# Fitting a nanobody to replication factor A protein 3

How does a protein grip a surface whose side chains are already comfortable in water? That was the problem posed by this site on replication factor A protein 3 from Amanita, where strands and loops displayed histidines, threonines and charged residues. Covering such groups strips away their water, and a binder has to repay that cost through hydrogen bonds and close packing.

Every structure here was predicted, and every effect on binding was computed from those models rather than measured.

The target, possibly one domain of the full protein: MSTEPQHISPRVNSALFPKYQNKIVRLTCKVLAVHGDRATVLASDGGELHVQMSRDHNMGETPYVELIGTVLDPTTLKLLTCLDMKELDMTVVDQAINLMHDPRFAGRFWGAS

The starting nanobody: QVQLVESGGGLVQAGGSLRLSCAASGFTVSEIPIAWYRQAPGKEREWVAAIFPVTGSTKYADSVKGRFTISRDNAKNTVYLQMNSLKPEDTAVYYCYVNDGGKYWGQGTQVTVSA

Here is the predicted structure of the unmutated complex.
């Protein structure tokens, strides 16, 4: 039996998008703008990202959200789910994300990556 | 209908510069992210740079940071890639790209950097 952890969607910042093309990820971000079925967000590292979503979305109720979606390319996420966040320190969030993707620790927290 | 046409490729010596152009039609270059990719012989297509519509911010692959600059001219509906300090490793076909409910690519423009 494989000892690899079960697949869970990894948390990423904007700099990691090139590594995760066509993968489902979790993105902690600040909502900058919502226009119809599109949104602009800032990831924990301050990088801008574009979000494509359905008309039936709940984005924009709080300024901080966690998005679950598919990375379409290094700039764009296809939204699956938006989860409201209450209190966030994006510096701490980004530090945690970078730790999670550090090669010395990546297998211990998230499984293979 | 989305169309992208690249131009400006050519042969250049290492250390030289080139500016690529991506003329867009069927959308406005200030409405969606626009990116450059490249594909070297025998390698998979890789992302190079992007420019974002809302803030005008830019994002670069680590291999080109500090040497390449993406910009846009909204009046001409055109995106540029200024490539400085070129290396033989930059030799590739360069493609302009958008995702607008689907993936759209230009035909590509060849950049060859000789030693």
């Amino acid at each position: 039996m494989s000892t690899e952890p079960q697949h869970i969607s990894p948390r990423v910042n904007s700099a990691l998008f090139p590594k995760y093309q066509n993968k489902i990820v979790r993105l902690t971000c600040k909502v900058l703008a919502v226009h119809g079925d599109r949104a602009t967000v800032l990831a924990s590292d301050g990088g801008e990202l574009h979000v494509q979503m359905s008309r039936d979305h709940n984005m924009g109720e709080t300024p901080y959200v966690e998005l679950i979606g598919t990375v379409l390319d290094p700039t764009t996420l296809k939204l699956l789910t938006c989860l409201d966040m209450k209190e966030l320190d994006m510096t701490v969030v980004d530090q945690a994300i970078n730790l999670m993707h550090d090669p010395r620790f990546a297998g211990r927290f998230w499984g293979a990556s | 209908q989305v169309q992208l046409v690249e131009s400006g490729g050519g042969l250049v010596q290492a250390g030289g510069s080139l500016r690529l152009s991506c003329a867009a039609s069927g959308f406005t270059v200030s409405e969606i992210p626009i990116a450059w990719y490249r594909q070297a012989p025998g390698k998979e297509r890789e992302w190079v740079a992007a420019i974002f519509p809302v803030t005008g911010s830019t994002k670069y692959a680590d291999s080109v940071k500090g040497r390449f600059t993406i910009s846009r001219d909204n009046a001409k509906n055109t995106v540029y890639l200024q490539m400085n300090s070129l290396k033989p490793e930059d030799t590739a076909v360069y493609y302009c790209y958008v995702n607008d409910g689907g993936k759209y690519w230009g035909q590509g423009t060849q950049v060859t950097v000789s030693a």

Numbering runs sequentially along each chain and follows no antibody scheme. In each round, a script made substitutions in the best design so far, which we will call the baseline. Substituted residues always belong to the nanobody.

## Round 1: P33Y

Let us begin in CDR1, where P33 rested against the target's H50 and T75. With tyrosine in its place, computed binding went down sharply.

The complex could no longer be modelled with confidence. Proline is compact and restrains the backbone, so tyrosine may have crowded the site, loosened the loop, or both.

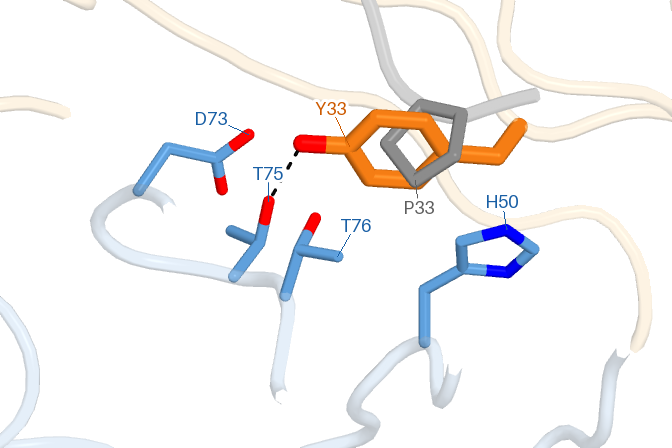
P33Y is shown with the old side chain in gray, the new one in orange, and target residues H50, D73, T75 and T76 in blue. Here and below, any dashes link polar atoms that lie close in one sampled model; the text counts only contacts that most of the models share.

## Round 2: P33S and S57A

Next, the same proline became serine, while alanine replaced S57, a CDR2 residue hydrogen-bonded to the target's E48. The pair was expected to reduce affinity greatly.

Again, no reliable binding arrangement emerged. Losing the proline ring or the hydroxyl at position 57 could each have mattered, and we cannot separate them.

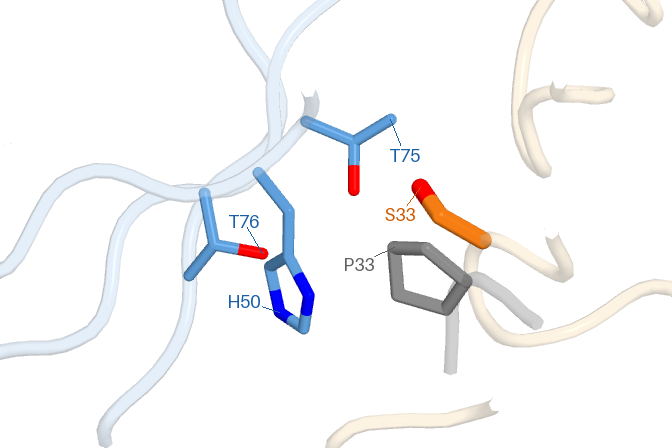
P33S is shown beside target residues H50, T75 and T76.

## Round 3: V54Y

In CDR2, V54 lay against the target's T40. Exchanging it for tyrosine was expected to enhance affinity, and this design became the baseline.

Y54 reached the target's H35, where its broad ring plausibly offered better packing than valine had found. Elsewhere, the nanobody's I32 met target R38, while its W47 lost contact with target P18 and its Y97 lost a hydrogen bond to target D73.

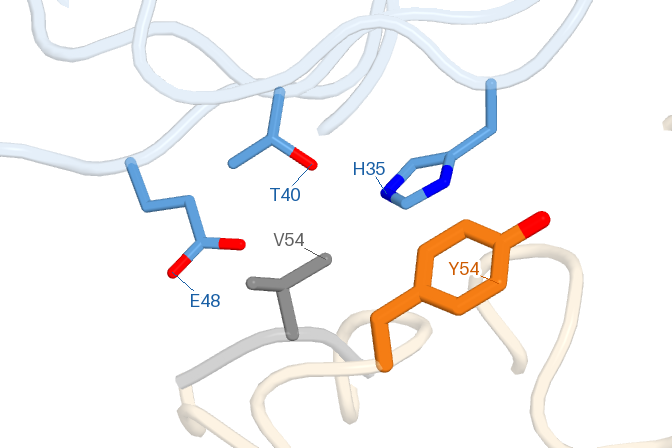
V54Y appears with target residues H35, T40 and E48.

## Round 4: Y54N

Y54, now leaning on target H35, was changed to asparagine. Computed binding went down, so tyrosine stayed.

N54 only grazed H35 and T40 on the target, suggesting that the small amide could not stand in for the ring. The nanobody's T55 also stopped packing against target E48, although Y97 recovered its bond to target D73.

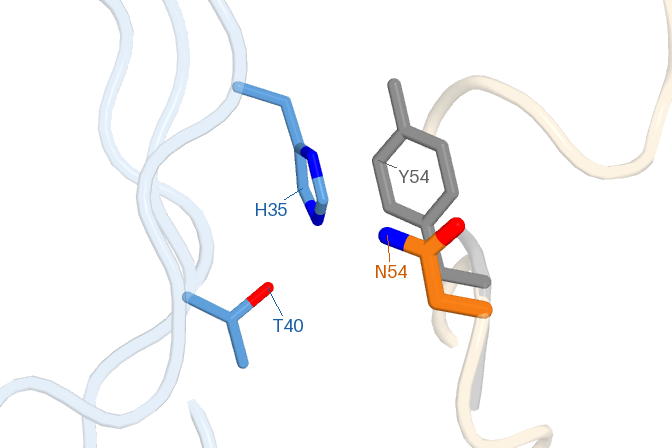
Y54N is drawn alongside the target's H35 and T40.

## Round 5: P33V

Back in CDR1, valine replaced the proline that touched target H50 and T75. This substitution was expected to hurt, and it was set aside.

V33 kept H50 but lost T75. The contacts from nanobody I32 to target R38 and from nanobody T55 to target E48 also disappeared. Since even a similarly sized nonpolar residue fell short, proline's particular shape and rigidity probably mattered.

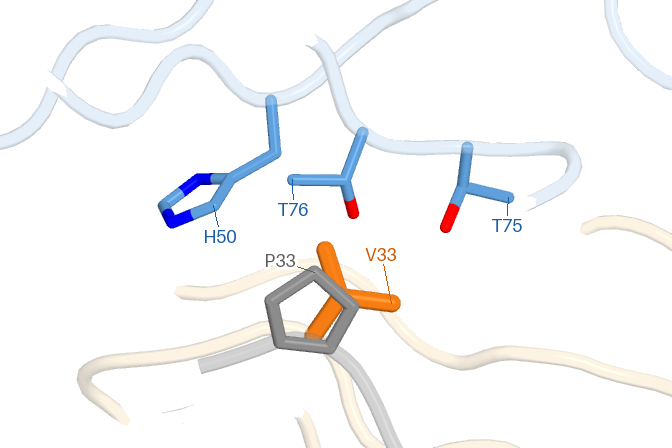
P33V is shown near target residues H50, T75 and T76.

## Round 6: I32Y and Y54V

Here I32, which lay against target R38, became tyrosine, and Y54, against target H35, returned to valine. Computed binding was about unchanged, and the baseline stood.

Y32 still packed against R38, V54 had no lasting contact, and the nanobody's D100 lost its salt bridge to R38. Given round 3, a gain at position 32 may have offset a loss at 54.

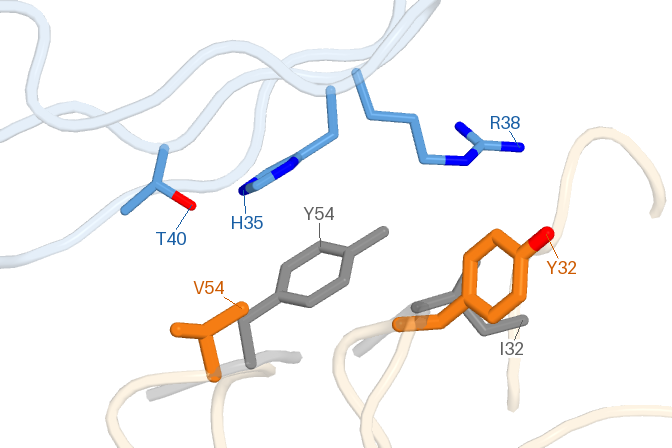
I32Y and Y54V appear with the target's H35, R38 and T40.

## Round 7: Y54D

What about aspartate in place of the tyrosine touching target H35? That exchange was expected to reduce affinity.

D54 formed a hydrogen bond to target T40, but the packing against H35 was gone. The new bond apparently did not repay that loss, perhaps because a carboxylate is costly to pull out of water.

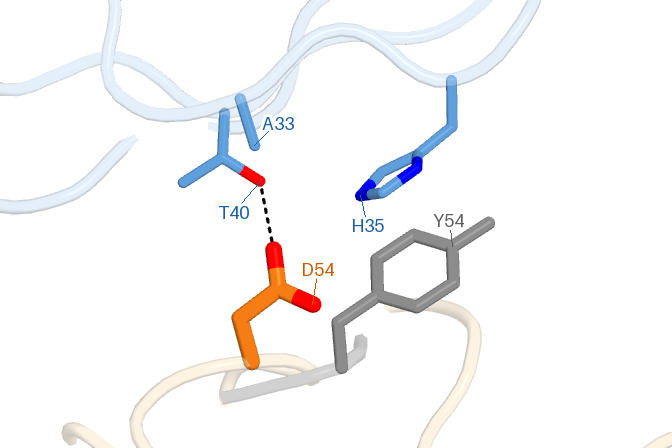
Y54D is drawn with target residues A33, H35 and T40.

## Round 8: G101F and G102S

Now we move to CDR3, where neither G101 nor G102 had a consistent partner on the target. They became phenylalanine and serine, respectively. Computed binding went up, and both substitutions joined V54Y in the baseline.

F101 settled against the target's D37 and Q52, while S102 made no stable contact. The added aromatic surface is the likeliest explanation, but replacing glycines can also stiffen a loop, and neither change was tested alone.

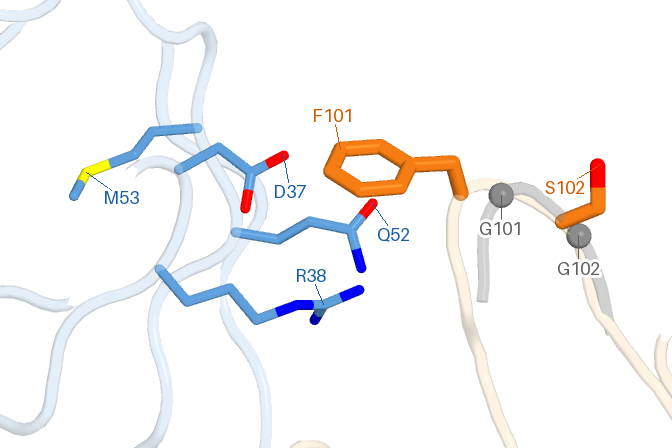
G101F and G102S are shown with target residues D37, R38, Q52 and M53.

## Round 9: P53F and Y97Q

P53 in CDR2 sat against target H50, and Y97 in CDR3 against target D73. Changing them to phenylalanine and glutamine was expected to hurt badly.

The prediction gave no trustworthy placement of the nanobody. A bulky ring might have distorted CDR2, or glutamine might have withdrawn support near D73, but there were no contacts from which to judge.

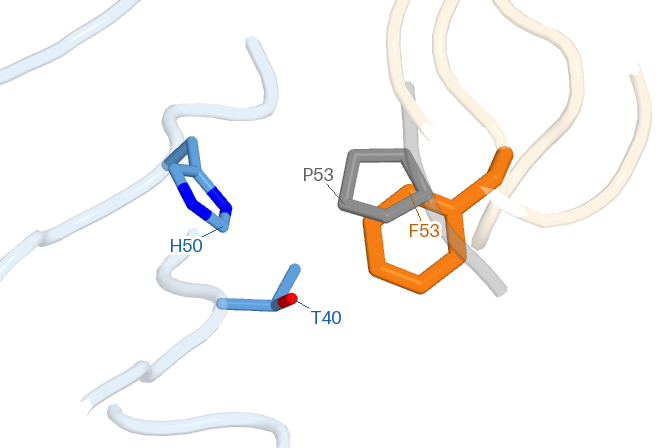
P53F appears beside the target's T40 and H50.

## Round 10: Y54T and F101Y

Threonine replaced Y54, the partner of target H35, and tyrosine replaced F101, the partner of target D37 and Q52. Together they sent computed binding down.

Yet hydrogen bonds were gained. T54 touched and bonded to target T40, Y101 kept its packing and bonded to both the side chain and backbone of D37, and nanobody Y97 bonded to target D73. Such bonds largely replace ones made with water, so they may not have covered the loss at H35.

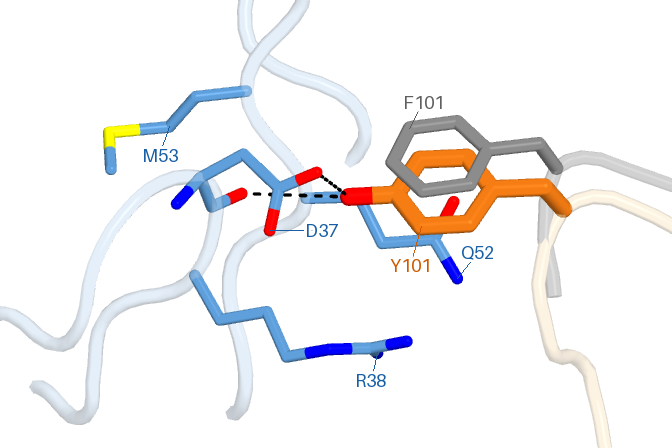
F101Y is drawn among target residues D37, R38, Q52 and M53.

## Round 11: T55V

T55 both packed against target E48 and hydrogen-bonded to it. Valine, similar in shape but lacking the hydroxyl, was expected to leave affinity about where it was. The baseline kept threonine.

V55 had no persistent contact, so the old ones seemed dispensable, possibly because the nanobody's S57 also bonded to E48.

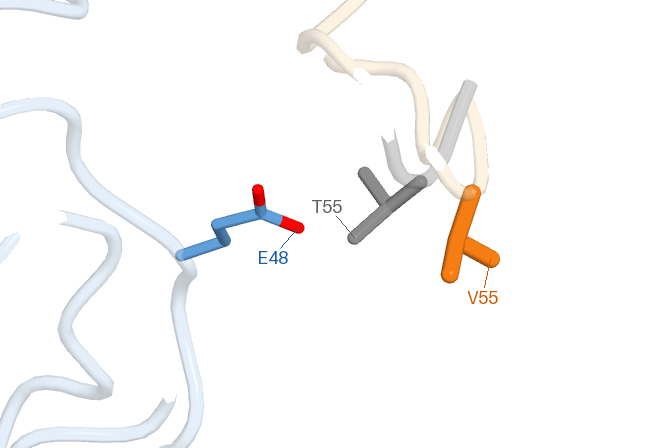
T55V is shown next to target residue E48.

## Round 12: P53S and F101Y

P53, against target H50, became serine, while F101, against target D37 and Q52, became tyrosine. The combination was expected to reduce affinity.

S53 merely brushed the target's E48 and H50. Y101 bonded to the backbone of D37 but packed only against Q52, and nanobody T55 added a backbone hydrogen bond to E48. Once more, lost packing may have outweighed new bonds, although neither substitution can be blamed individually.

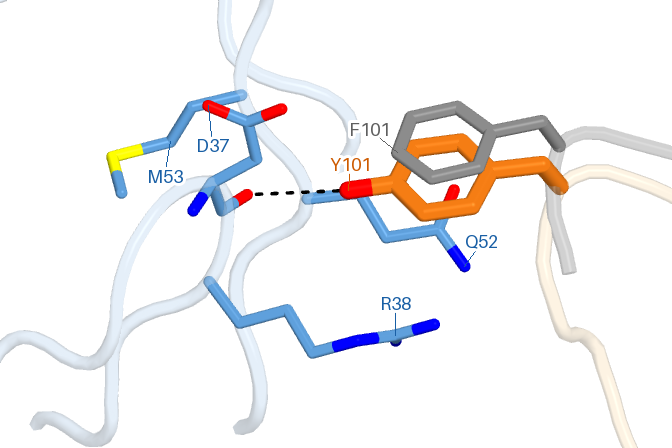
F101Y appears with the target's D37, R38, Q52 and M53.

## Round 13: F52I

F52 in CDR2 spread across target residues E48, L49, H50 and T75. When it became isoleucine, computed binding went down steeply.

I52 held on to E48 and T75 but lost L49 and H50, and a new contact between nanobody K59 and target T75 did not compensate. Both side chains are hydrophobic, so the difference probably lay in how a flat ring covered the strand.

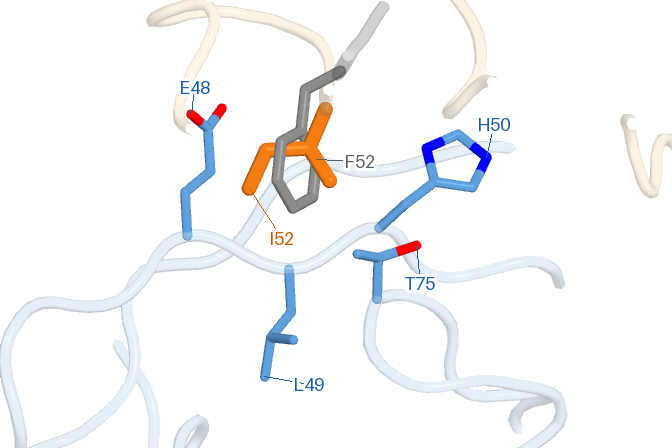
F52I is shown with target residues E48, L49, H50 and T75.

## Round 14: I34T

I34 in CDR1 had no regular contact with the target. Threonine there was expected neither to help nor to hurt, and it was not carried forward.

T34 likewise found no partner, which may explain the tolerance. Hydrogen bonds appeared from the nanobody's T55 backbone to target E48 and from its Y97 to target D73, without evident benefit.

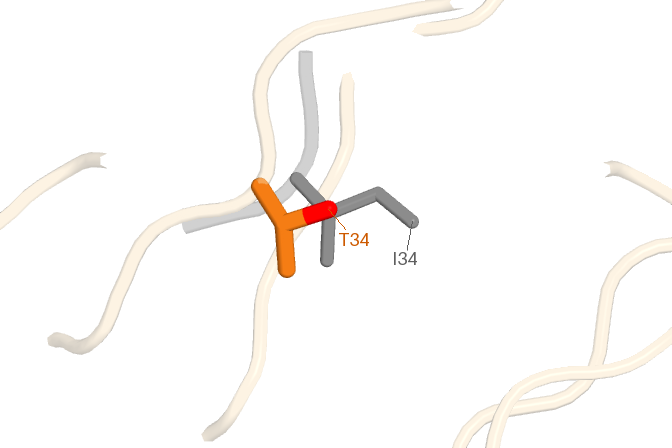
I34T is shown with no target residue near enough to draw.

## Round 15: Y54R

Arginine then took the place of Y54 against target H35. Computed binding held roughly level, and tyrosine remained in the baseline.

R54 also packed against H35. Notice what arginine shares with tyrosine: a long reach and a flat group at the end. Those features plausibly set both apart from valine, asparagine, aspartate and threonine.

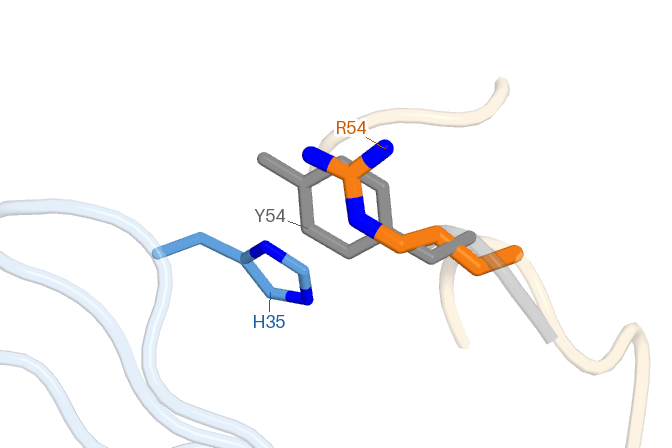
Y54R is drawn beside the target's H35.

## Round 16: T28S and I32Y

In CDR1, T28, which had no settled target contact, became serine, and I32, against target R38, became tyrosine. The pair was expected to enhance affinity, and both were kept.

S28 remained without a partner. Y32 packed against R38, which gained a hydrogen bond from the backbone of nanobody E31 and lost its salt bridge to nanobody D100. Aromatic rings pair well with arginine, so Y32 is the likelier contributor, consistent with round 6, though it was never tested alone.

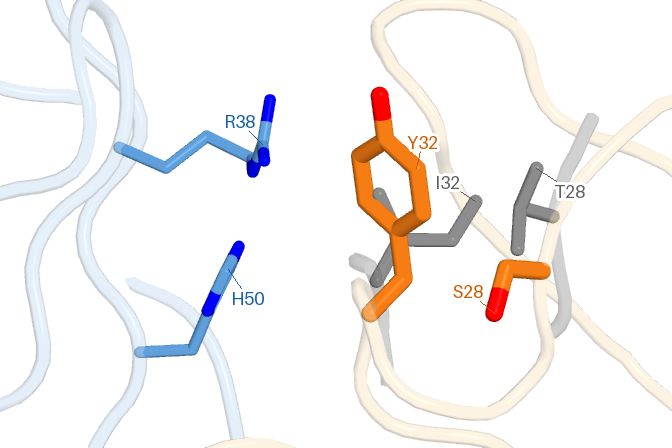
I32Y and T28S appear with target residues R38 and H50.

## What this target wants

The best design came from round 16 and carried T28S, I32Y, V54Y, G101F and G102S. Its computed binding was far above that of the starting nanobody, although the interface was predicted with only moderate confidence.

Its sequence: QVQLVESGGGLVQAGGSLRLSCAASGFSVSEYPIAWYRQAPGKEREWVAAIFPYTGSTKYADSVKGRFTISRDNAKNTVYLQMNSLKPEDTAVYYCYVNDFSKYWGQGTQVTVSA

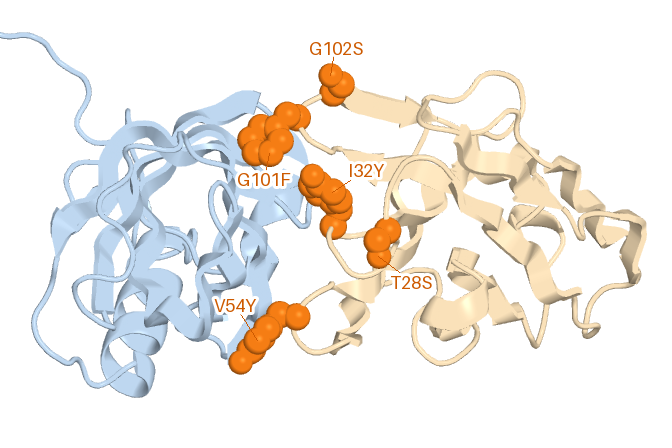
The whole final complex shows the target in pale blue and the nanobody in pale orange, with side chains that differ from the start as orange spheres.

So what did the predictions favor? At the center, they favored the nanobody's aromatic F52 over target E48, L49 and T75, and its compact P33 against target H50 and T75. Around that center, they favored broad side chains: tyrosine at 32 against target R38, and phenylalanine at 101 against target D37, R38 and Q52, though each arrived with a second substitution. Position 54 preferred tyrosine or arginine, apparently to reach target H35, although that contact was not among the final model's steady ones.

Polar contacts completed the interface. The nanobody's T55 and S57 bonded to target E48, its K59 to the backbone of target S14 and P74, and its N99 to target Q52. Of these, only T55 was changed alone, and it appeared replaceable.

The predictions argued against replacing P33, removing the ring at 52 or putting a short side chain at 54, and, less directly, against disturbing P53. Even on this polar surface, they did not favor giving up close packing to gain hydrogen bonds.